# Fitting a minibinder to a loop of a cupin isomerase

A proline set between a phenylalanine and a tryptophan was the landmark of this site, which lay on the loops of a cupin-superfamily mannose-6-phosphate isomerase from Acidobacteriaceae. An 82-residue minibinder faced it with two helices. All structures and binding outcomes here were predicted by computation, and none was measured.

Target sequence: MIQTKPISLEAAASALPELWSPRILGQVNDQYIKVARVEGVFPWHTHDHEDEMFLVLRGALTIGRSEADGGPVTLQPGEFFVVPAGLHHNTSADVETWIALIETTTTLHTGTTVLSQTRSIEEQLG

Starting binder: SKIEELYQALLVFIFELNQRAKSPEEAQKYVELSKEYNRLAQAAMATGKVTVAEMERLNQRFMQRALKAKAEGDAAYRAANQ

The binder's first helix ran along the target's Val41, Phe42, Pro43 and Trp44 and reached its Trp20. The second helix met the target's Glu39, Gly40, Val41 and Asp94. Every substitution was made in the binder, on the running best, which was initially the starting design.

## Mutant 1

With histidine in place of Asn38, predicted binding was severely impaired. The asparagine had rested against target Val41, and the mutant could not be placed reliably. A ring may have been too bulky there.

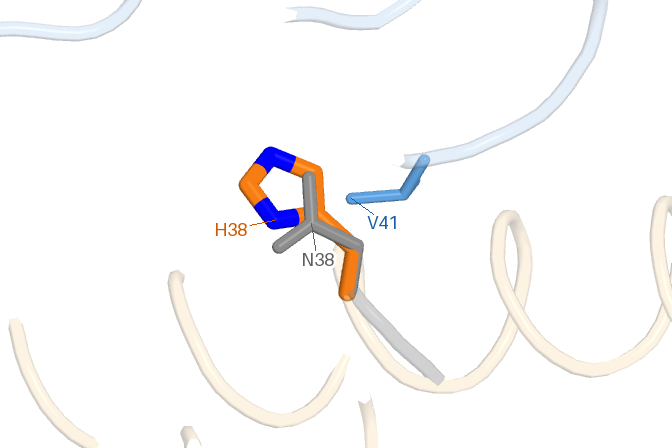
Histidine (new, orange) in place of Asn38 (old, gray) beside Val41 (target, blue), overlaid on the earlier pose. Dashes in these pictures mark polar contacts in a single prediction; only those that persist from model to model count as bonds in the text.

## Mutant 2

Leucine in place of Phe15 gave much poorer modelled binding. The phenylalanine had nestled among target Trp20, Phe42 and Pro43, and no convincing complex emerged without it. Leucine is also hydrophobic, so the size or flat face of the ring probably mattered.

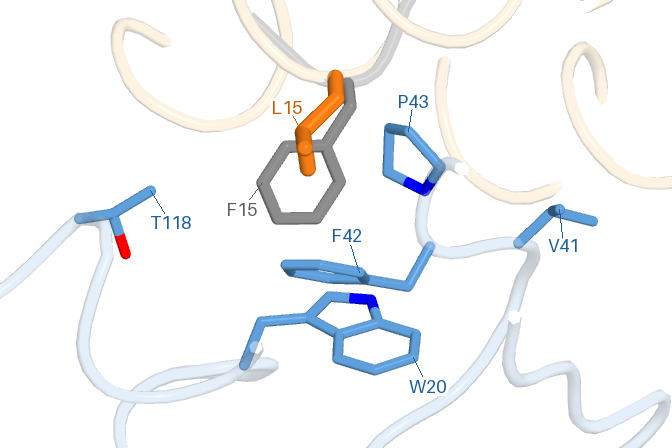
Leucine in place of Phe15, overlaid on the earlier pose near target Trp20, Phe42 and Pro43.

## Mutant 3

For glutamine in place of Leu11, predicted affinity was far lower than for the running best. Leucine had covered target Val41 and Pro43, a nonpolar patch likely to be a poor home for an amide. The mutant's position was uncertain.

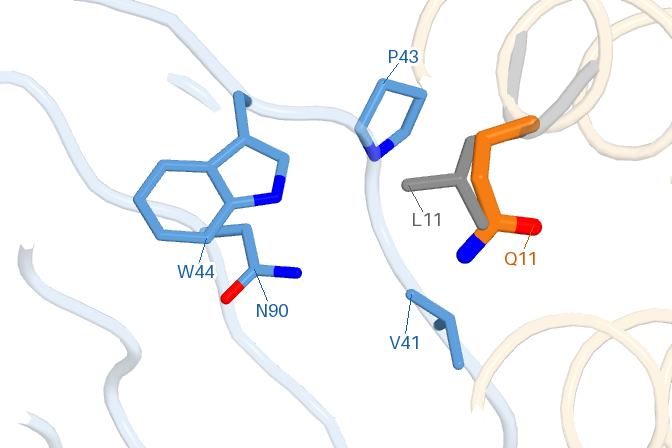
Glutamine in place of Leu11, overlaid on the earlier pose near target Val41 and Pro43.

## Mutant 4

The mutant with leucine in place of Gln8 was judged far worse in computed binding. Glutamine had both leaned on target Trp44 and hydrogen-bonded to its backbone. A leucine side chain cannot make that bond, which may be why no dependable pose appeared.

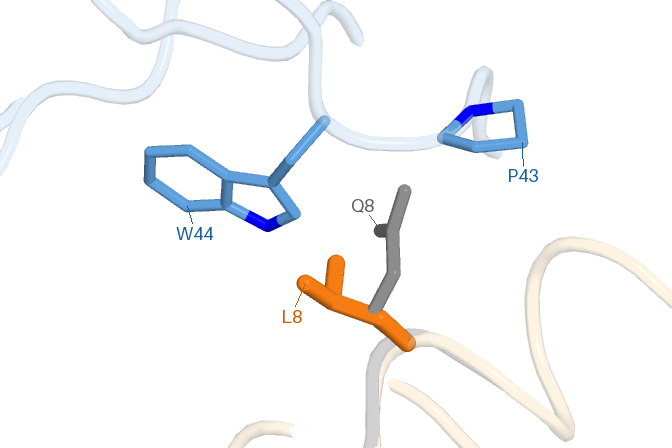
Leucine in place of Gln8, overlaid on the earlier pose near target Pro43 and Trp44.

## Mutant 5

Proline in place of Leu11 greatly impaired predicted binding. The placement became unreliable. Besides giving up leucine's contact with target Val41 and Pro43, proline removed a backbone hydrogen-bond donor and could have distorted the first helix.

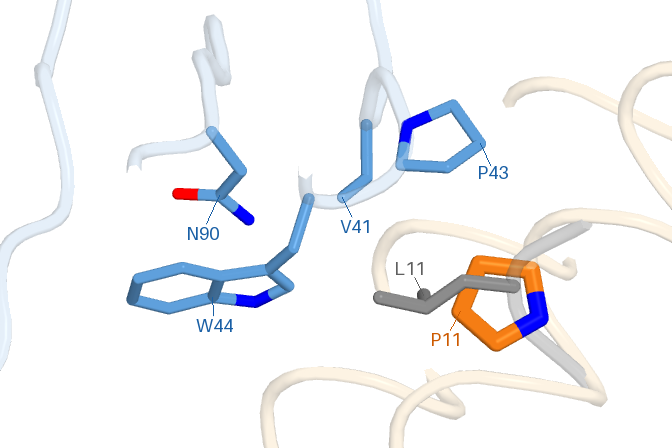
Proline in place of Leu11, overlaid on the earlier pose near target Val41 and Pro43.

## Mutant 6

Modelling methionine in place of Phe15 with tyrosine in place of Gln19 suggested much poorer binding. Methionine still touched target Trp20, Phe42 and Pro43. Where glutamine had only grazed the target, tyrosine lay against its Trp20 and Gln117 and hydrogen-bonded to the Trp20 backbone. These contacts did not explain the loss.

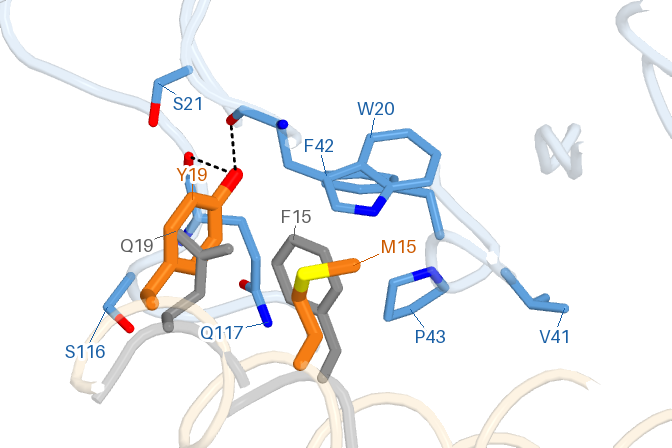
Methionine in place of Phe15 and tyrosine in place of Gln19, with target Trp20, Phe42, Pro43 and Gln117.

## Mutant 7

With methionine in place of Phe15 and histidine in place of Lys35, expected affinity was far lower. Lysine had formed a salt bridge with target Glu39, touched target Gly40 and Asp94, and hydrogen-bonded to the latter's backbone. Histidine, shorter and mostly neutral, seemed a poor substitute, but the complex was ill-defined and either change could have been responsible.

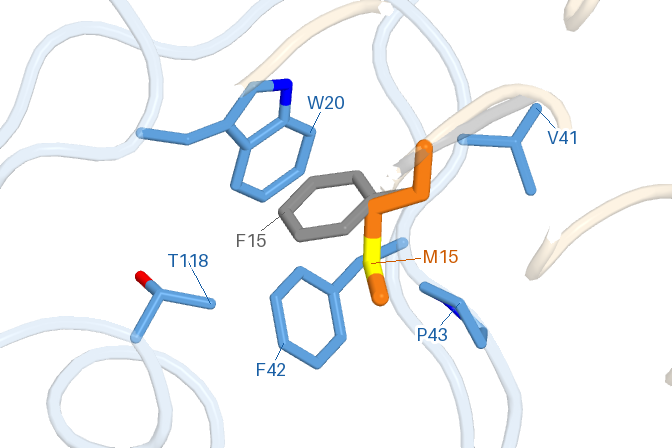
Methionine in place of Phe15, overlaid on the earlier pose near target Trp20, Phe42 and Pro43.

## Mutant 8

The mutant with tyrosine in place of Ser34 was predicted to bind far worse. Serine had sat against target Val41, hydrogen-bonded to its backbone. So close an approach probably left no room for tyrosine, and the mutant found no clear seat.

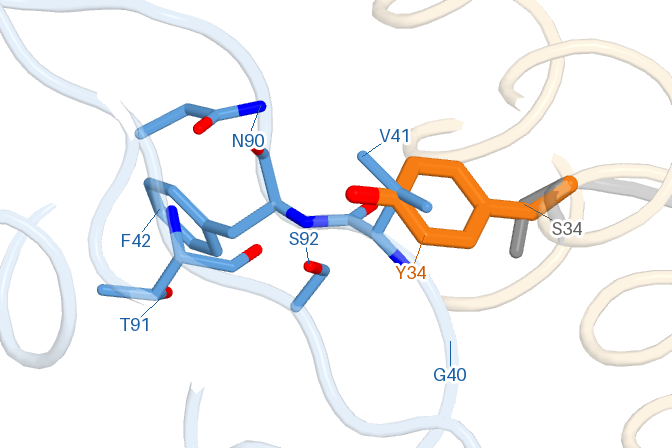
Tyrosine in place of Ser34, overlaid on the earlier pose near target Gly40, Val41 and Asn90.

## Mutant 9

Glutamine in place of Arg20, together with arginine in place of Gln28, improved predicted binding. Binder Arg20 had lacked a steady partner, whereas its replacement hydrogen-bonded to target Ser116. The longer, positive Arg28 turned a glancing contact with target Glu39 into a salt bridge. Binder Gln8 and Glu16 also came to rest on target Pro43 and Leu115, respectively. Neither substitution could be credited alone, and both were carried forward in the running best.

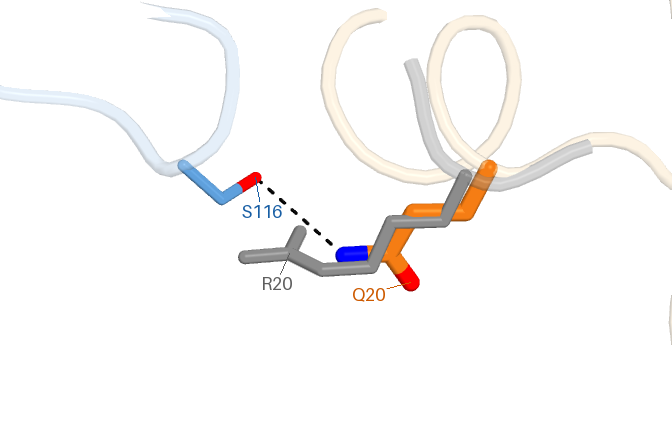
Glutamine in place of Arg20, with target Ser116.

## Mutant 10

Histidine in place of Asn18 gave better modelled binding. Asparagine had made no lasting contact, while histidine lay against target Leu19, plausibly widening the interface with its ring. Binder Lys35 gained packing against target Glu39, although binder Tyr7 lost its hydrogen bond to target Trp44. His18 joined the running best.

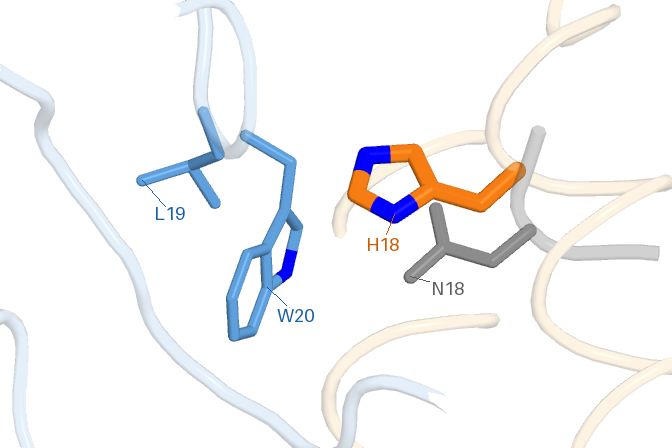
Histidine in place of Asn18, with target Leu19 and Trp20.

## Mutant 11

For asparagine in place of Phe15 and lysine in place of Glu16, predicted affinity fell far below the running best. Asparagine still touched target Trp20 and hydrogen-bonded to the backbone of target Val41, but let go of the neighbouring Phe42 and Pro43. Glutamate had touched and hydrogen-bonded to target Thr118, whereas lysine found no stable partner. The binder also shifted, and the two effects could not be separated.

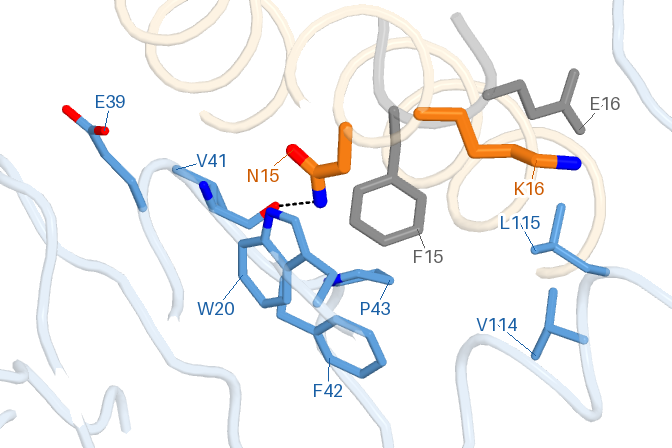
Asparagine in place of Phe15 and lysine in place of Glu16, with target Trp20, Val41, Phe42 and Pro43.

## Mutant 12

The mutant with threonine in place of Phe15 and lysine in place of Val31 was judged far worse in computed binding. Valine had touched target Glu39, so lysine might have offered a salt bridge, but there was no trustworthy pose to inspect. Loss of the aromatic ring was a plausible cause, though not isolated here.

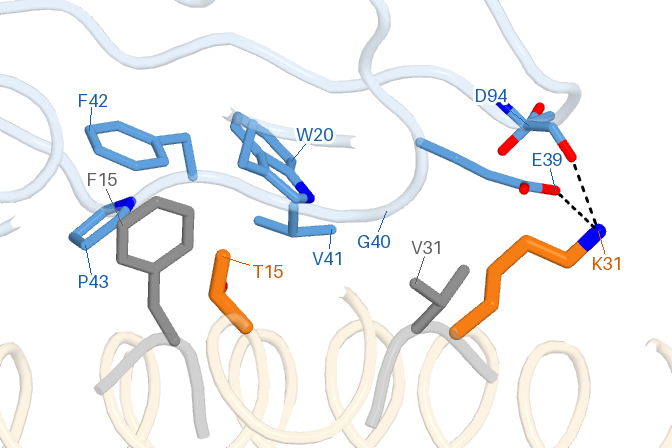
Threonine in place of Phe15 and lysine in place of Val31, overlaid on the earlier pose near target Trp20, Glu39 and Phe42.

## Mutant 13

Methionine in place of Gln19 left predicted binding essentially unaltered. It settled against target Trp20, which glutamine had merely brushed, but the closer contact apparently added little. It was not kept.

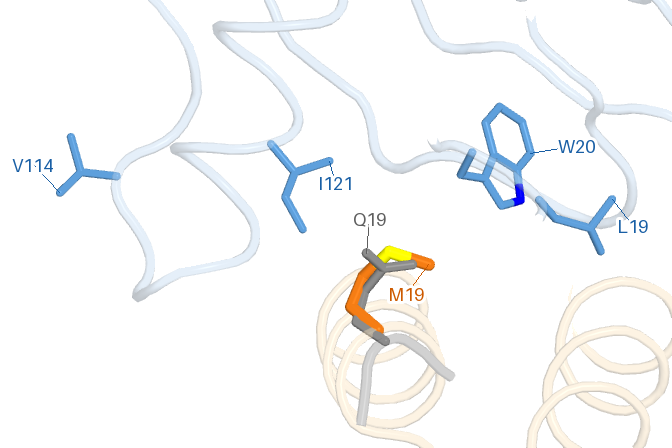
Methionine in place of Gln19, with target Leu19 and Trp20.

## Mutant 14

Modelling isoleucine in place of Leu11 suggested nearly unchanged binding. In the running best, leucine touched target Val41, and isoleucine reached both that residue and the nearby Pro43. Either aliphatic shape seemed to serve, and leucine stayed.

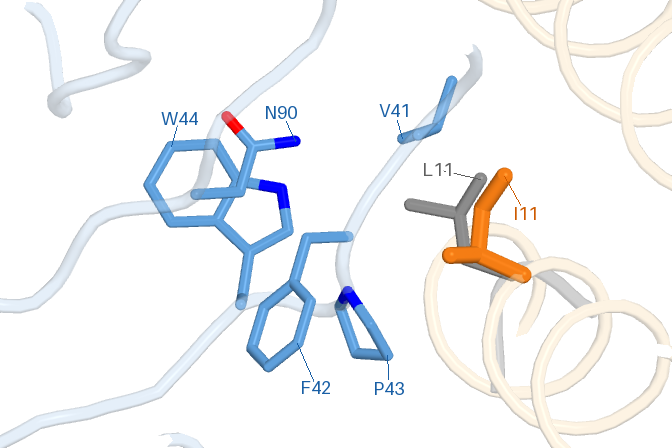
Isoleucine in place of Leu11, with target Val41 and Pro43.

## Mutant 15

With valine in place of Leu11, expected affinity was similar to that of the running best. Valine also met target Val41 and Pro43, while binder Ser34 lost its packing against that Val41. A smaller hydrophobic side chain appeared sufficient, but it was not carried forward.

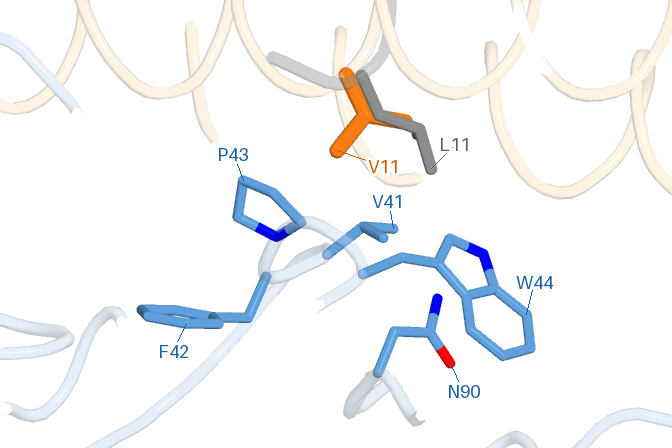
Valine in place of Leu11, with target Val41 and Pro43.

## Mutant 16

The mutant with alanine in place of Ser34 was predicted to bind far worse. It lacked only the hydroxyl that had bonded to the backbone of target Val41, yet could not be placed with confidence. Taken with the tyrosine result, this suggested a need for both small size and a well-positioned hydroxyl.

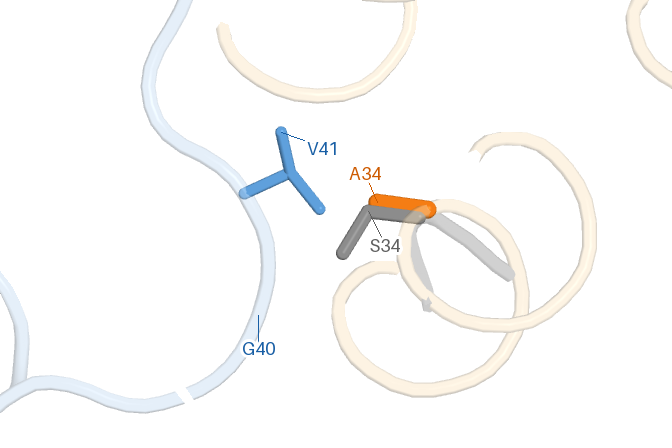
Alanine in place of Ser34, overlaid on the earlier pose near target Gly40 and Val41.

## Mutant 17

Asparagine in place of Glu5, with isoleucine in place of Gln8, severely impaired predicted binding. Glutamate had made no consistent contact, and asparagine only skimmed target Ile121. Isoleucine still touched target Trp44 but lost glutamine's contact with target Pro43 and its hydrogen bonds to the target's Gln117 and Trp44 backbone. Binder Tyr7 regained its bond to target Trp44, while binder Lys35 lost its packing against target Glu39. Given the earlier leucine result, position 8 was the likelier cause.

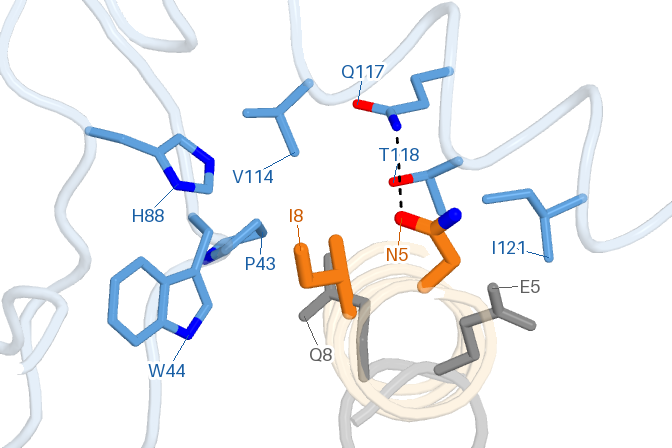
Isoleucine in place of Gln8 and asparagine in place of Glu5, with target Pro43, Trp44, Gln117 and Ile121.

## The best design and what the target favored

Mutant 10 was the best overall, carrying glutamine in place of Arg20, arginine in place of Gln28 and histidine in place of Asn18. Its predicted binding was far better than that of the starting design, and its interface was modelled with confidence.

Final binder: SKIEELYQALLVFIFELHQQAKSPEEARKYVELSKEYNRLAQAAMATGKVTVAEMERLNQRFMQRALKAKAEGDAAYRAANQ

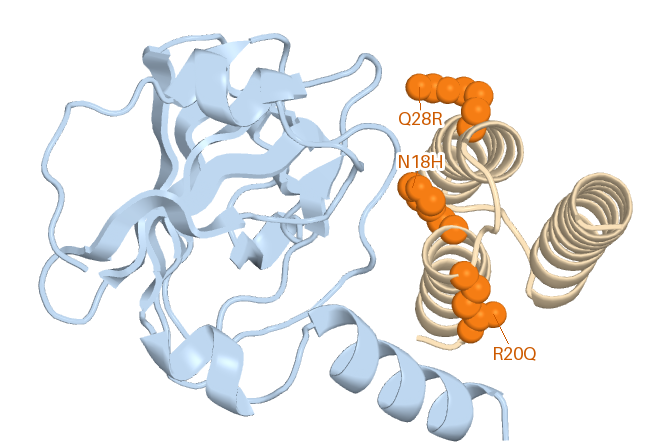
The final complex, with the target pale blue, the binder pale orange and the side chains changed from the start as orange spheres.

The predictions favored a binder that covered the target's proline loop with nonpolar side chains while hydrogen-bonding to its backbone. Binder Phe15 lay among target Trp20, Phe42 and Pro43, and every mutant lacking it fared far worse, although only leucine was tested alone. Position 11 accepted leucine, isoleucine or valine. Binder Gln8 and Ser34 supplied the bonds to the backbone of target Trp44 and Val41, respectively.

Around that core, the favored design set His18 against target Leu19, Glu16 against target Thr118, and the positive Arg28 and Lys35 against target Glu39. Of these, only His18 was tested by itself. The predictions argued against aliphatic side chains at binder position 8, glutamine or proline at 11, losing the ring at 15, enlarging the serine or removing its hydroxyl at 34, and histidine at 38.